Designing a nanobody against human RASSF7

The target is the Ras-associating domain of human Ras association domain-containing protein 7 (RASSF7).

Target sequence: AAMELKVWVDGIQRVVCGVSEQTTCQEVVIALAQAIGQTGRFVLVQRLREKERQLLPQECPVGAQATCGQFASDVQFVLRRTGP

Starting nanobody, numbered sequentially rather than by an antibody scheme: DVQLVESGGGLVQPGGSLRLSCVASGFSIGSNLMGWVRQAPGKGLEWVSDINPGGTINYADSVKGRFAISRDNAKNTLYLQMNRLKPEDTAVYYCARHSGYISSTGLHIIDIAGQGTQVTVSS

In silico complex, binder last:
Amino acid sequence: AAMELKVWVDGIQRVVCGVSEQTTCQEVVIALAQAIGQTGRFVLVQRLREKERQLLPQECPVGAQATCGQFASDVQFVLRRTGP
Amino acid sequence: DVQLVESGGGLVQPGGSLRLSCVASGFSIGSNLMGWVRQAPGKGLEWVSDINPGGTINYADSVKGRFAISRDNAKNTLYLQMNRLKPEDTAVYYCARHSGYISSTGLHIIDIAGQGTQVTVSS
Repeated sequence: AAMELKVWVDGIQRVVCGVSEQTTCQEVVIALAQAIGQTGRFVLVQRLREKERQLLPQECPVGAQATCGQFASDVQFVLRRTGP
Repeated sequence: DVQLVESGGGLVQPGGSLRLSCVASGFSIGSNLMGWVRQAPGKGLEWVSDINPGGTINYADSVKGRFAISRDNAKNTLYLQMNRLKPEDTAVYYCARHSGYISSTGLHIIDIAGQGTQVTVSS
């Protein structure tokens, strides 16, 4: 089933359509980087309140969000550049 | 100051037709990848169709042959003609500006969407 993921990119929230429980962070990062026309190294960061966790490329953001339990709806994802 | 406003939704019987419109302001639809996504009750967003600045059109398999996307760049308006509607087409339909599509992943990136228009297909 199709799902969506909201990711902050340079202060603008973008919606990633077509996400599933099997979609990896690497796939999301590639799609977002290409969509914004930027080259370089990027990671997906999960923010919950003031805490951040850098997600591994093979992690699935849907599953990572779900592990936050009752706070899952407060989770934000951010695309962050880590290198050229 | 960027806005998309959809209209044309309604209640229709199976087999019927509807035409959706989307008026854009603050940017030119002809210079952007524009499209339609939909959200059925209790489901996530599903990509339906898009048209790029060059006029290349793509459709989700579930709507091919039944839906037709078009645009009028002079009126800054995007259209979706929906024919032979089925109950499974019931959804809120959103006009969207896409910033990308990656065929290897099937992911579509939406940077702006309207408030949506309800389409209900029911006897």

Every structure and outcome here is a model's prediction, not a laboratory measurement.

With G100F/I102Y, the binder is predicted to outperform the starting sequence. Binder position 100 only grazes target A35, as either glycine or phenylalanine. Binder I102 rests against A31 and Q34 on the target helix, whereas Y102 just brushes Q34. The neighbouring binder Y101 gains contact with target A35, I36 and G37, while binder L107 leaves target T23. The benefit may come from a rearranged loop, and neither substitution can be credited alone. This variant becomes the parent sequence.

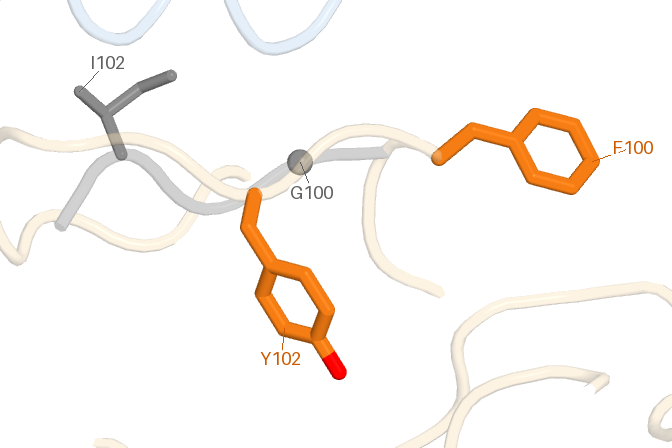
I102Y and G100F, with the old binder laid onto the new pose, old side chains gray and new ones orange; target residues, blue in other close-ups, are too distant to be drawn. Each close-up shows one of several predicted models, with close polar atoms joined by dashes; the discussion ignores those that don't recur across predictions.

L107F pushes predicted binding downward. Binder L107 lies between target strand residues V16, G18 and V19 and helix residues E27, V28 and A31. Phenylalanine keeps these partners and adds target T23, but binder V37 loses target C17, and binder S99 and Y101 lose target A35. Despite some gains elsewhere, the larger ring may fit only by shifting the rest of the binder. The parent keeps leucine.

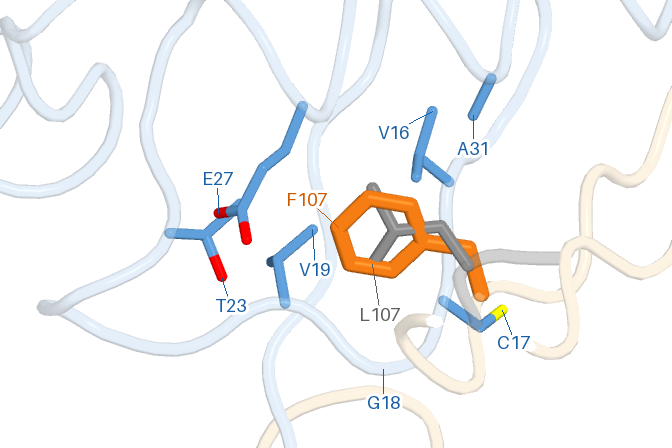
L107F with target V16, C17, G18, V19, T23, E27 and A31.

Carrying S104N/H108I, the nanobody is expected to be a far weaker binder than the parent sequence. In the parent, binder S104 hydrogen-bonds to target Q34, and binder H108 pairs backbone to backbone with target C17. The variant cannot be placed reliably on the target, so there are no new contacts to explain the drop. Both substitutions are discarded.

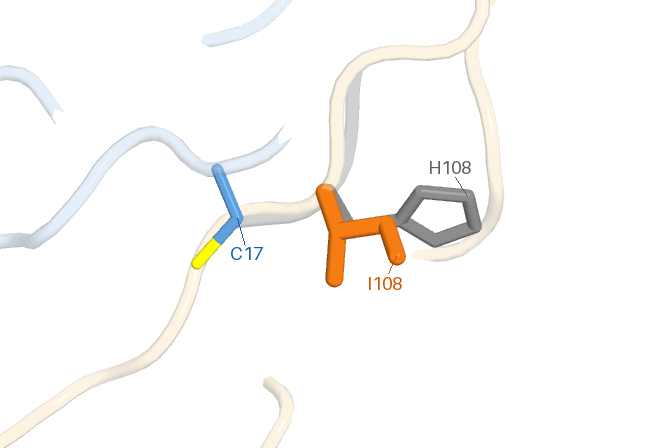
H108I with target C17.

Under F100G, modelled binding to the target is improved. Binder F100 hardly reaches target A35, whereas the restored glycine forms a backbone hydrogen bond with it. Glycine allows backbone conformations that other residues resist, which may let the loop approach the helix. The new parent sequence differs from the start only by I102Y, so that substitution is favorable without F100.

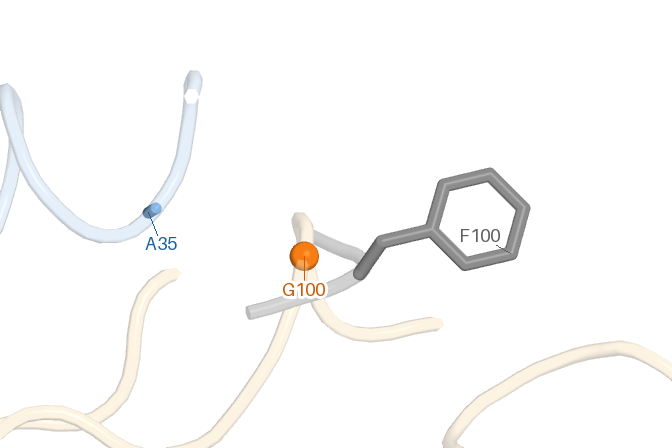
F100G with target A35.

The S103L substitution hurts predicted binding badly. Binder S103 sits against target A31 and hydrogen-bonds to Q34. Leucine touches both, but its side chain cannot make that bond. Binder S104 also loses its bonds to target Q34, and binder S99 leaves target A35. Perhaps a bulky nonpolar group pressed against the helix here displaces the loop, though the lost bonds alone do not establish a cause. The parent is retained.

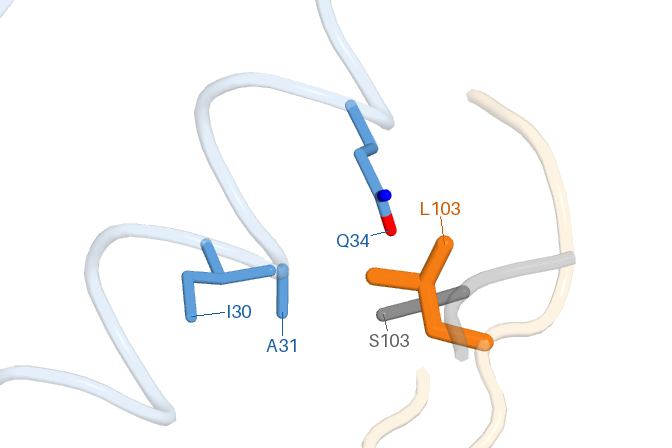
S103L with target I30, A31 and Q34.

With S99G/S104L, the binder is predicted to fall far short of the parent sequence. Binder S99 hydrogen-bonds to target R14 and contacts A35, while glycine merely skims target Q34 and A35. Binder L104 finds no stable partner, and neither it nor binder S103 bonds to target Q34. Losing the hold on target R14 is a plausible cost, but the two substitutions are not separated. Neither is kept.

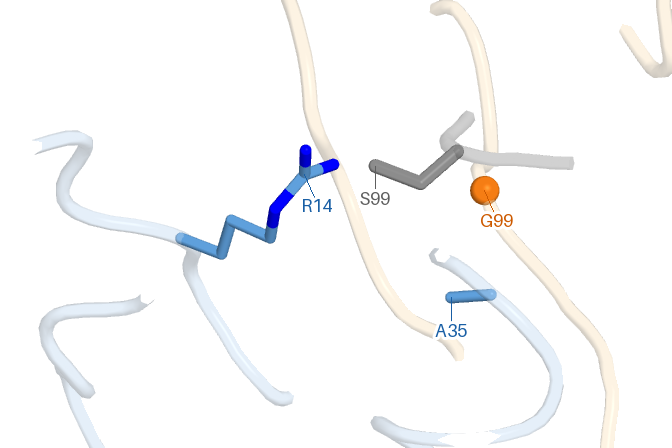
S99G with target R14 and A35.

S104N/I110V leaves computed binding essentially where it is. Binder N104 reproduces serine's hydrogen bonds to target Q34, and binder V110 keeps the backbone bond to target V15, as suits another beta-branched residue that favors strands. The parent stays unchanged. Tolerance of S104N here points to H108I as the likelier cause of the earlier large drop, although the surrounding sequences differ.

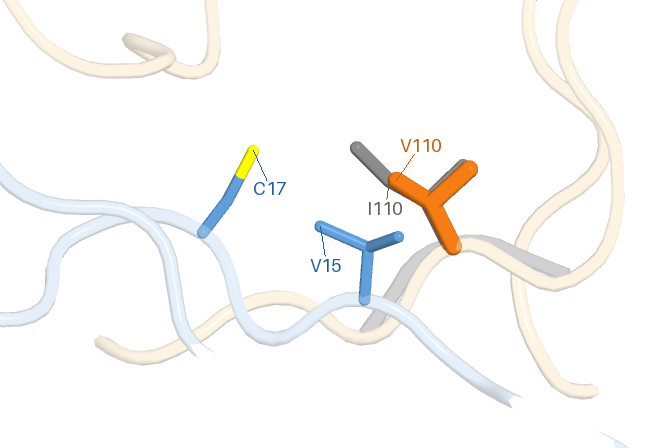
I110V with target V15 and C17.

Carrying S104Q, the nanobody is expected to bind about as well as the parent sequence. Glutamine gives up serine's bonds to target Q34 and makes no lasting contact, and binder S103 also leaves the helix. Meanwhile, binder Y102 settles against target I30, A31 and Q34. The loop appears to have two comparable ways of meeting the helix, through small polar side chains or through an aromatic ring. The substitution is not carried forward.

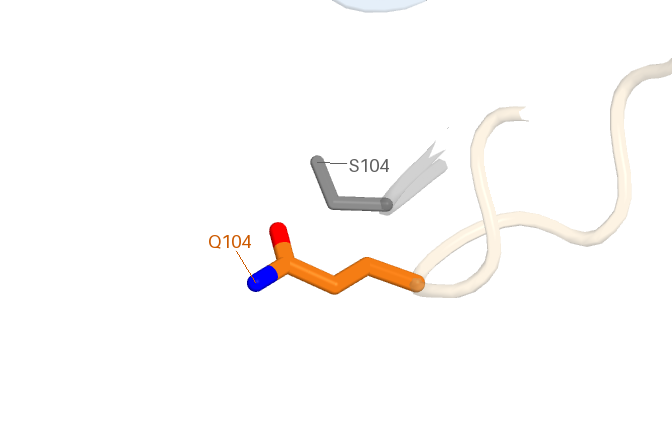
S104Q, with the old binder laid onto the new pose and no target residue near enough to be drawn.

Under Y101S/S103R/T105L, predicted binding is improved. Binder position 101 has no stable target contact in either this parent or the variant. Binder R103 gives up serine's contacts with target A31 and Q34, and binder L105 touches only target E27, where threonine also reaches I30 and A31. Binder S104 loses its bonds to target Q34 too. In exchange, binder Y102 gains target I30 and A31, and binder L45 gains a backbone hydrogen bond to target E4. The loop seems to adopt the aromatic arrangement, but it also does so with the neutral S104Q, so the contacts do not fully explain the gain. All three substitutions enter the parent sequence.

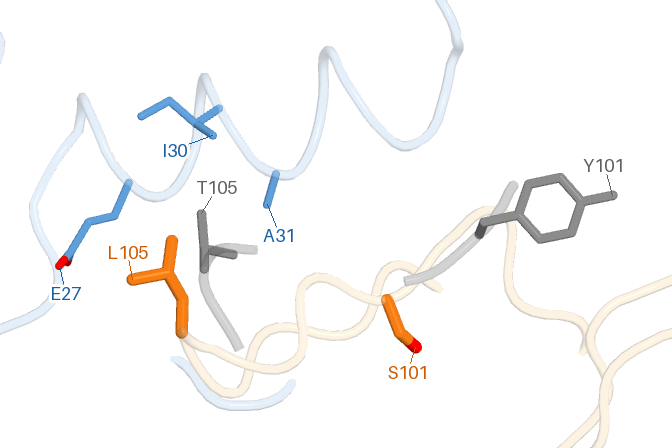
T105L and Y101S with target E27, I30 and A31.

The Y102L/L105Y/L107Y combination hurts modelled binding. Binder L102 reaches only target A31, where tyrosine covers I30, A31 and Q34. Binder Y105 stays on target E27. Binder Y107 hydrogen-bonds to target T23 and E27 but loses V16 and A31, and the bonds from binder G44 to target A2 and binder S99 to target R14 disappear. The new polar contacts apparently fail to repay these losses, and the parent stands.

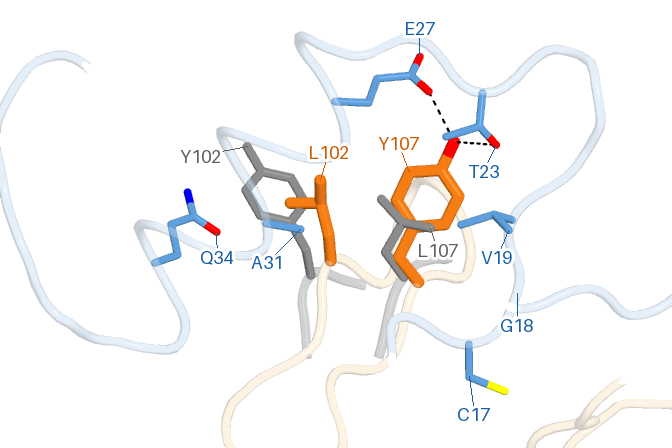
L107Y and Y102L with target C17, G18, V19, T23, E27, A31 and Q34.

With Y102F, the binder is predicted to perform like the parent sequence. Phenylalanine covers target I30, A31 and Q34 just as tyrosine does. Because only the hydroxyl is removed, this variant suggests that the ring is the useful part of the side chain. The parent keeps tyrosine.

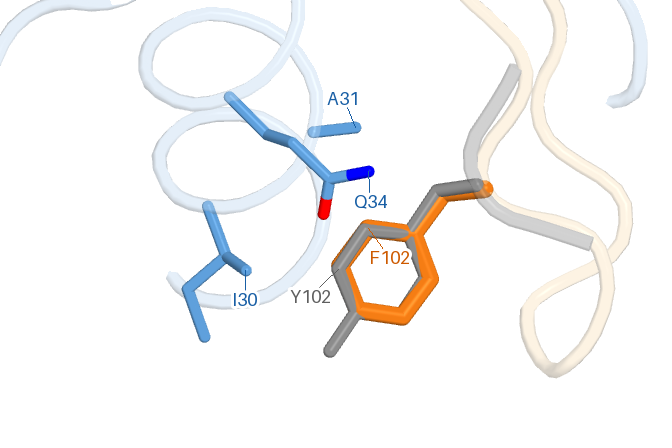
Y102F with target I30, A31 and Q34.

S99V/L105Y/I109W pushes predicted binding sharply downward. Binder V99 trades the hydrogen bond to target R14 for packing against R14, A35 and I36, and binder Y105 adds target I30 to its contact with E27. Binder I109 nestles among target R14, V16, A31, L32 and A35; tryptophan loses A35 and extends to target V7 and V28. Binder Y102 comes away from target I30 and A31. The large indole may crowd the space between strand and helix, although its effect is not isolated. The variant is dropped.

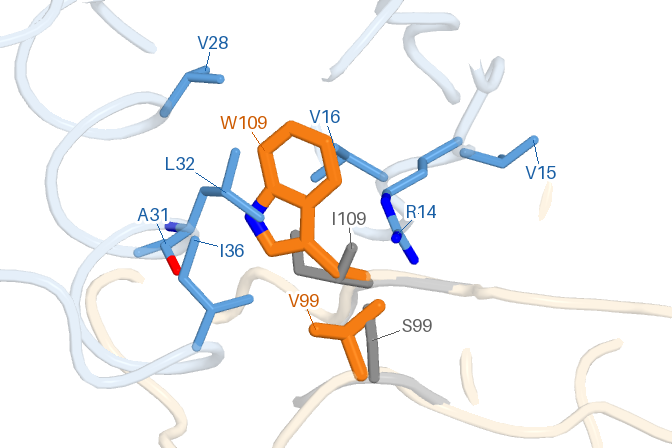
I109W and S99V with target R14, V15, V16, V28, A31, L32 and I36.

Carrying S99L/Y102R/D111E, the nanobody is expected to bind much like the parent sequence. Binder L99 leans on target R14 instead of hydrogen-bonding to it. Binder R102 loses target I30 but keeps A31 and hydrogen-bonds to Q34. Binder E111 preserves aspartate's negative charge and its salt bridge with target R14. Each position still engages the target, which may explain the tolerance even as binder L107 loses target V16 and A31. The parent is unchanged.

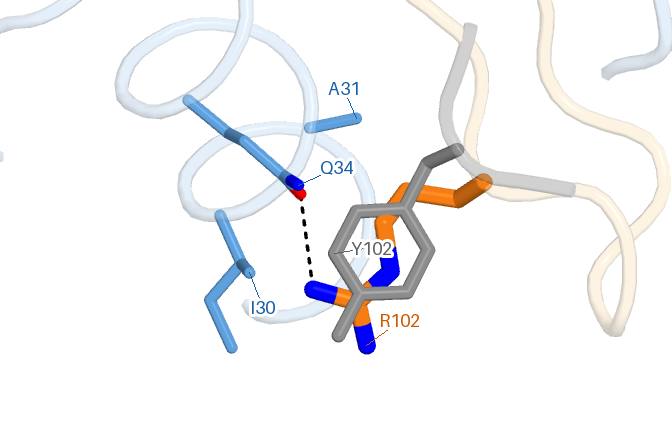
Y102R with target I30, A31 and Q34.

Under L105T/L107Y, computed binding is severely impaired. Binder T105 loses leucine's contact with target E27. Binder Y107 keeps leucine's partners and adds hydrogen bonds to target T23 and E27, yet binder I109 loses target A31 and binder G44 loses its bond to target A2. Every variant with an aromatic residue at binder position 107 fares worse, suggesting a poor fit for a ring, though L105T may share the blame here. Neither substitution is kept.

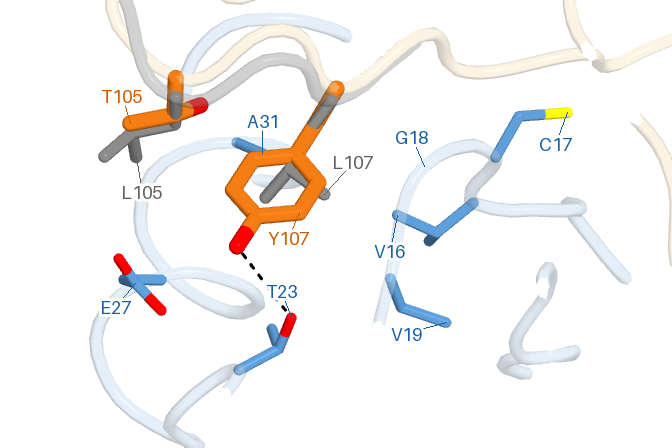
L107Y and L105T with target V16, C17, G18, V19, T23, E27 and A31.

The best design overall carries Y101S/I102Y/S103R/T105L. It is predicted to bind far better than the start, and its interface is modelled with confidence.

Final sequence: DVQLVESGGGLVQPGGSLRLSCVASGFSIGSNLMGWVRQAPGKGLEWVSDINPGGTINYADSVKGRFAISRDNAKNTLYLQMNRLKPEDTAVYYCARHSGSYRSLGLHIIDIAGQGTQVTVSS

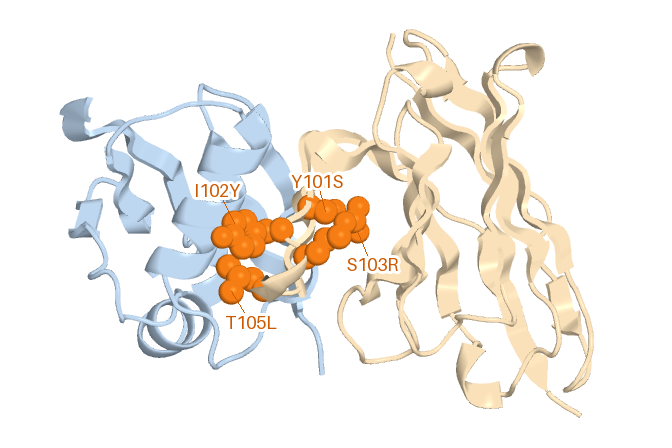
The whole final complex, with the target pale blue, the binder pale orange and side chains that differ from the start as orange spheres.

The predictions favor a binder that pairs with the target's strand and covers the adjacent helix. Binder H108 and I110 make backbone bonds to target C17 and V15, supported by binder G44 and L45 at target A2 and E4. Histidine is the safer choice at 108, while valine appears acceptable at 110. Between strand and helix, the predictions favor medium-sized aliphatic side chains, binder L107 and I109.

On the helix, they favor an aromatic ring at binder position 102, with arginine tolerated in one combination. Binder S101, R103 and L105 are favorable as a set, and position 104 accepts several polar residues. Target R14 is served by an acidic side chain at binder position 111 and by serine, or possibly leucine, at 99.

The clearest things to avoid in the binder are aromatic residues at 107 and leucine at 103. H108I, I109W, S99G and S99V are also suspect, though each appears only alongside other substitutions. Extra contacts from a larger side chain do not ensure better predicted binding when the rest of the interface shifts to accommodate it.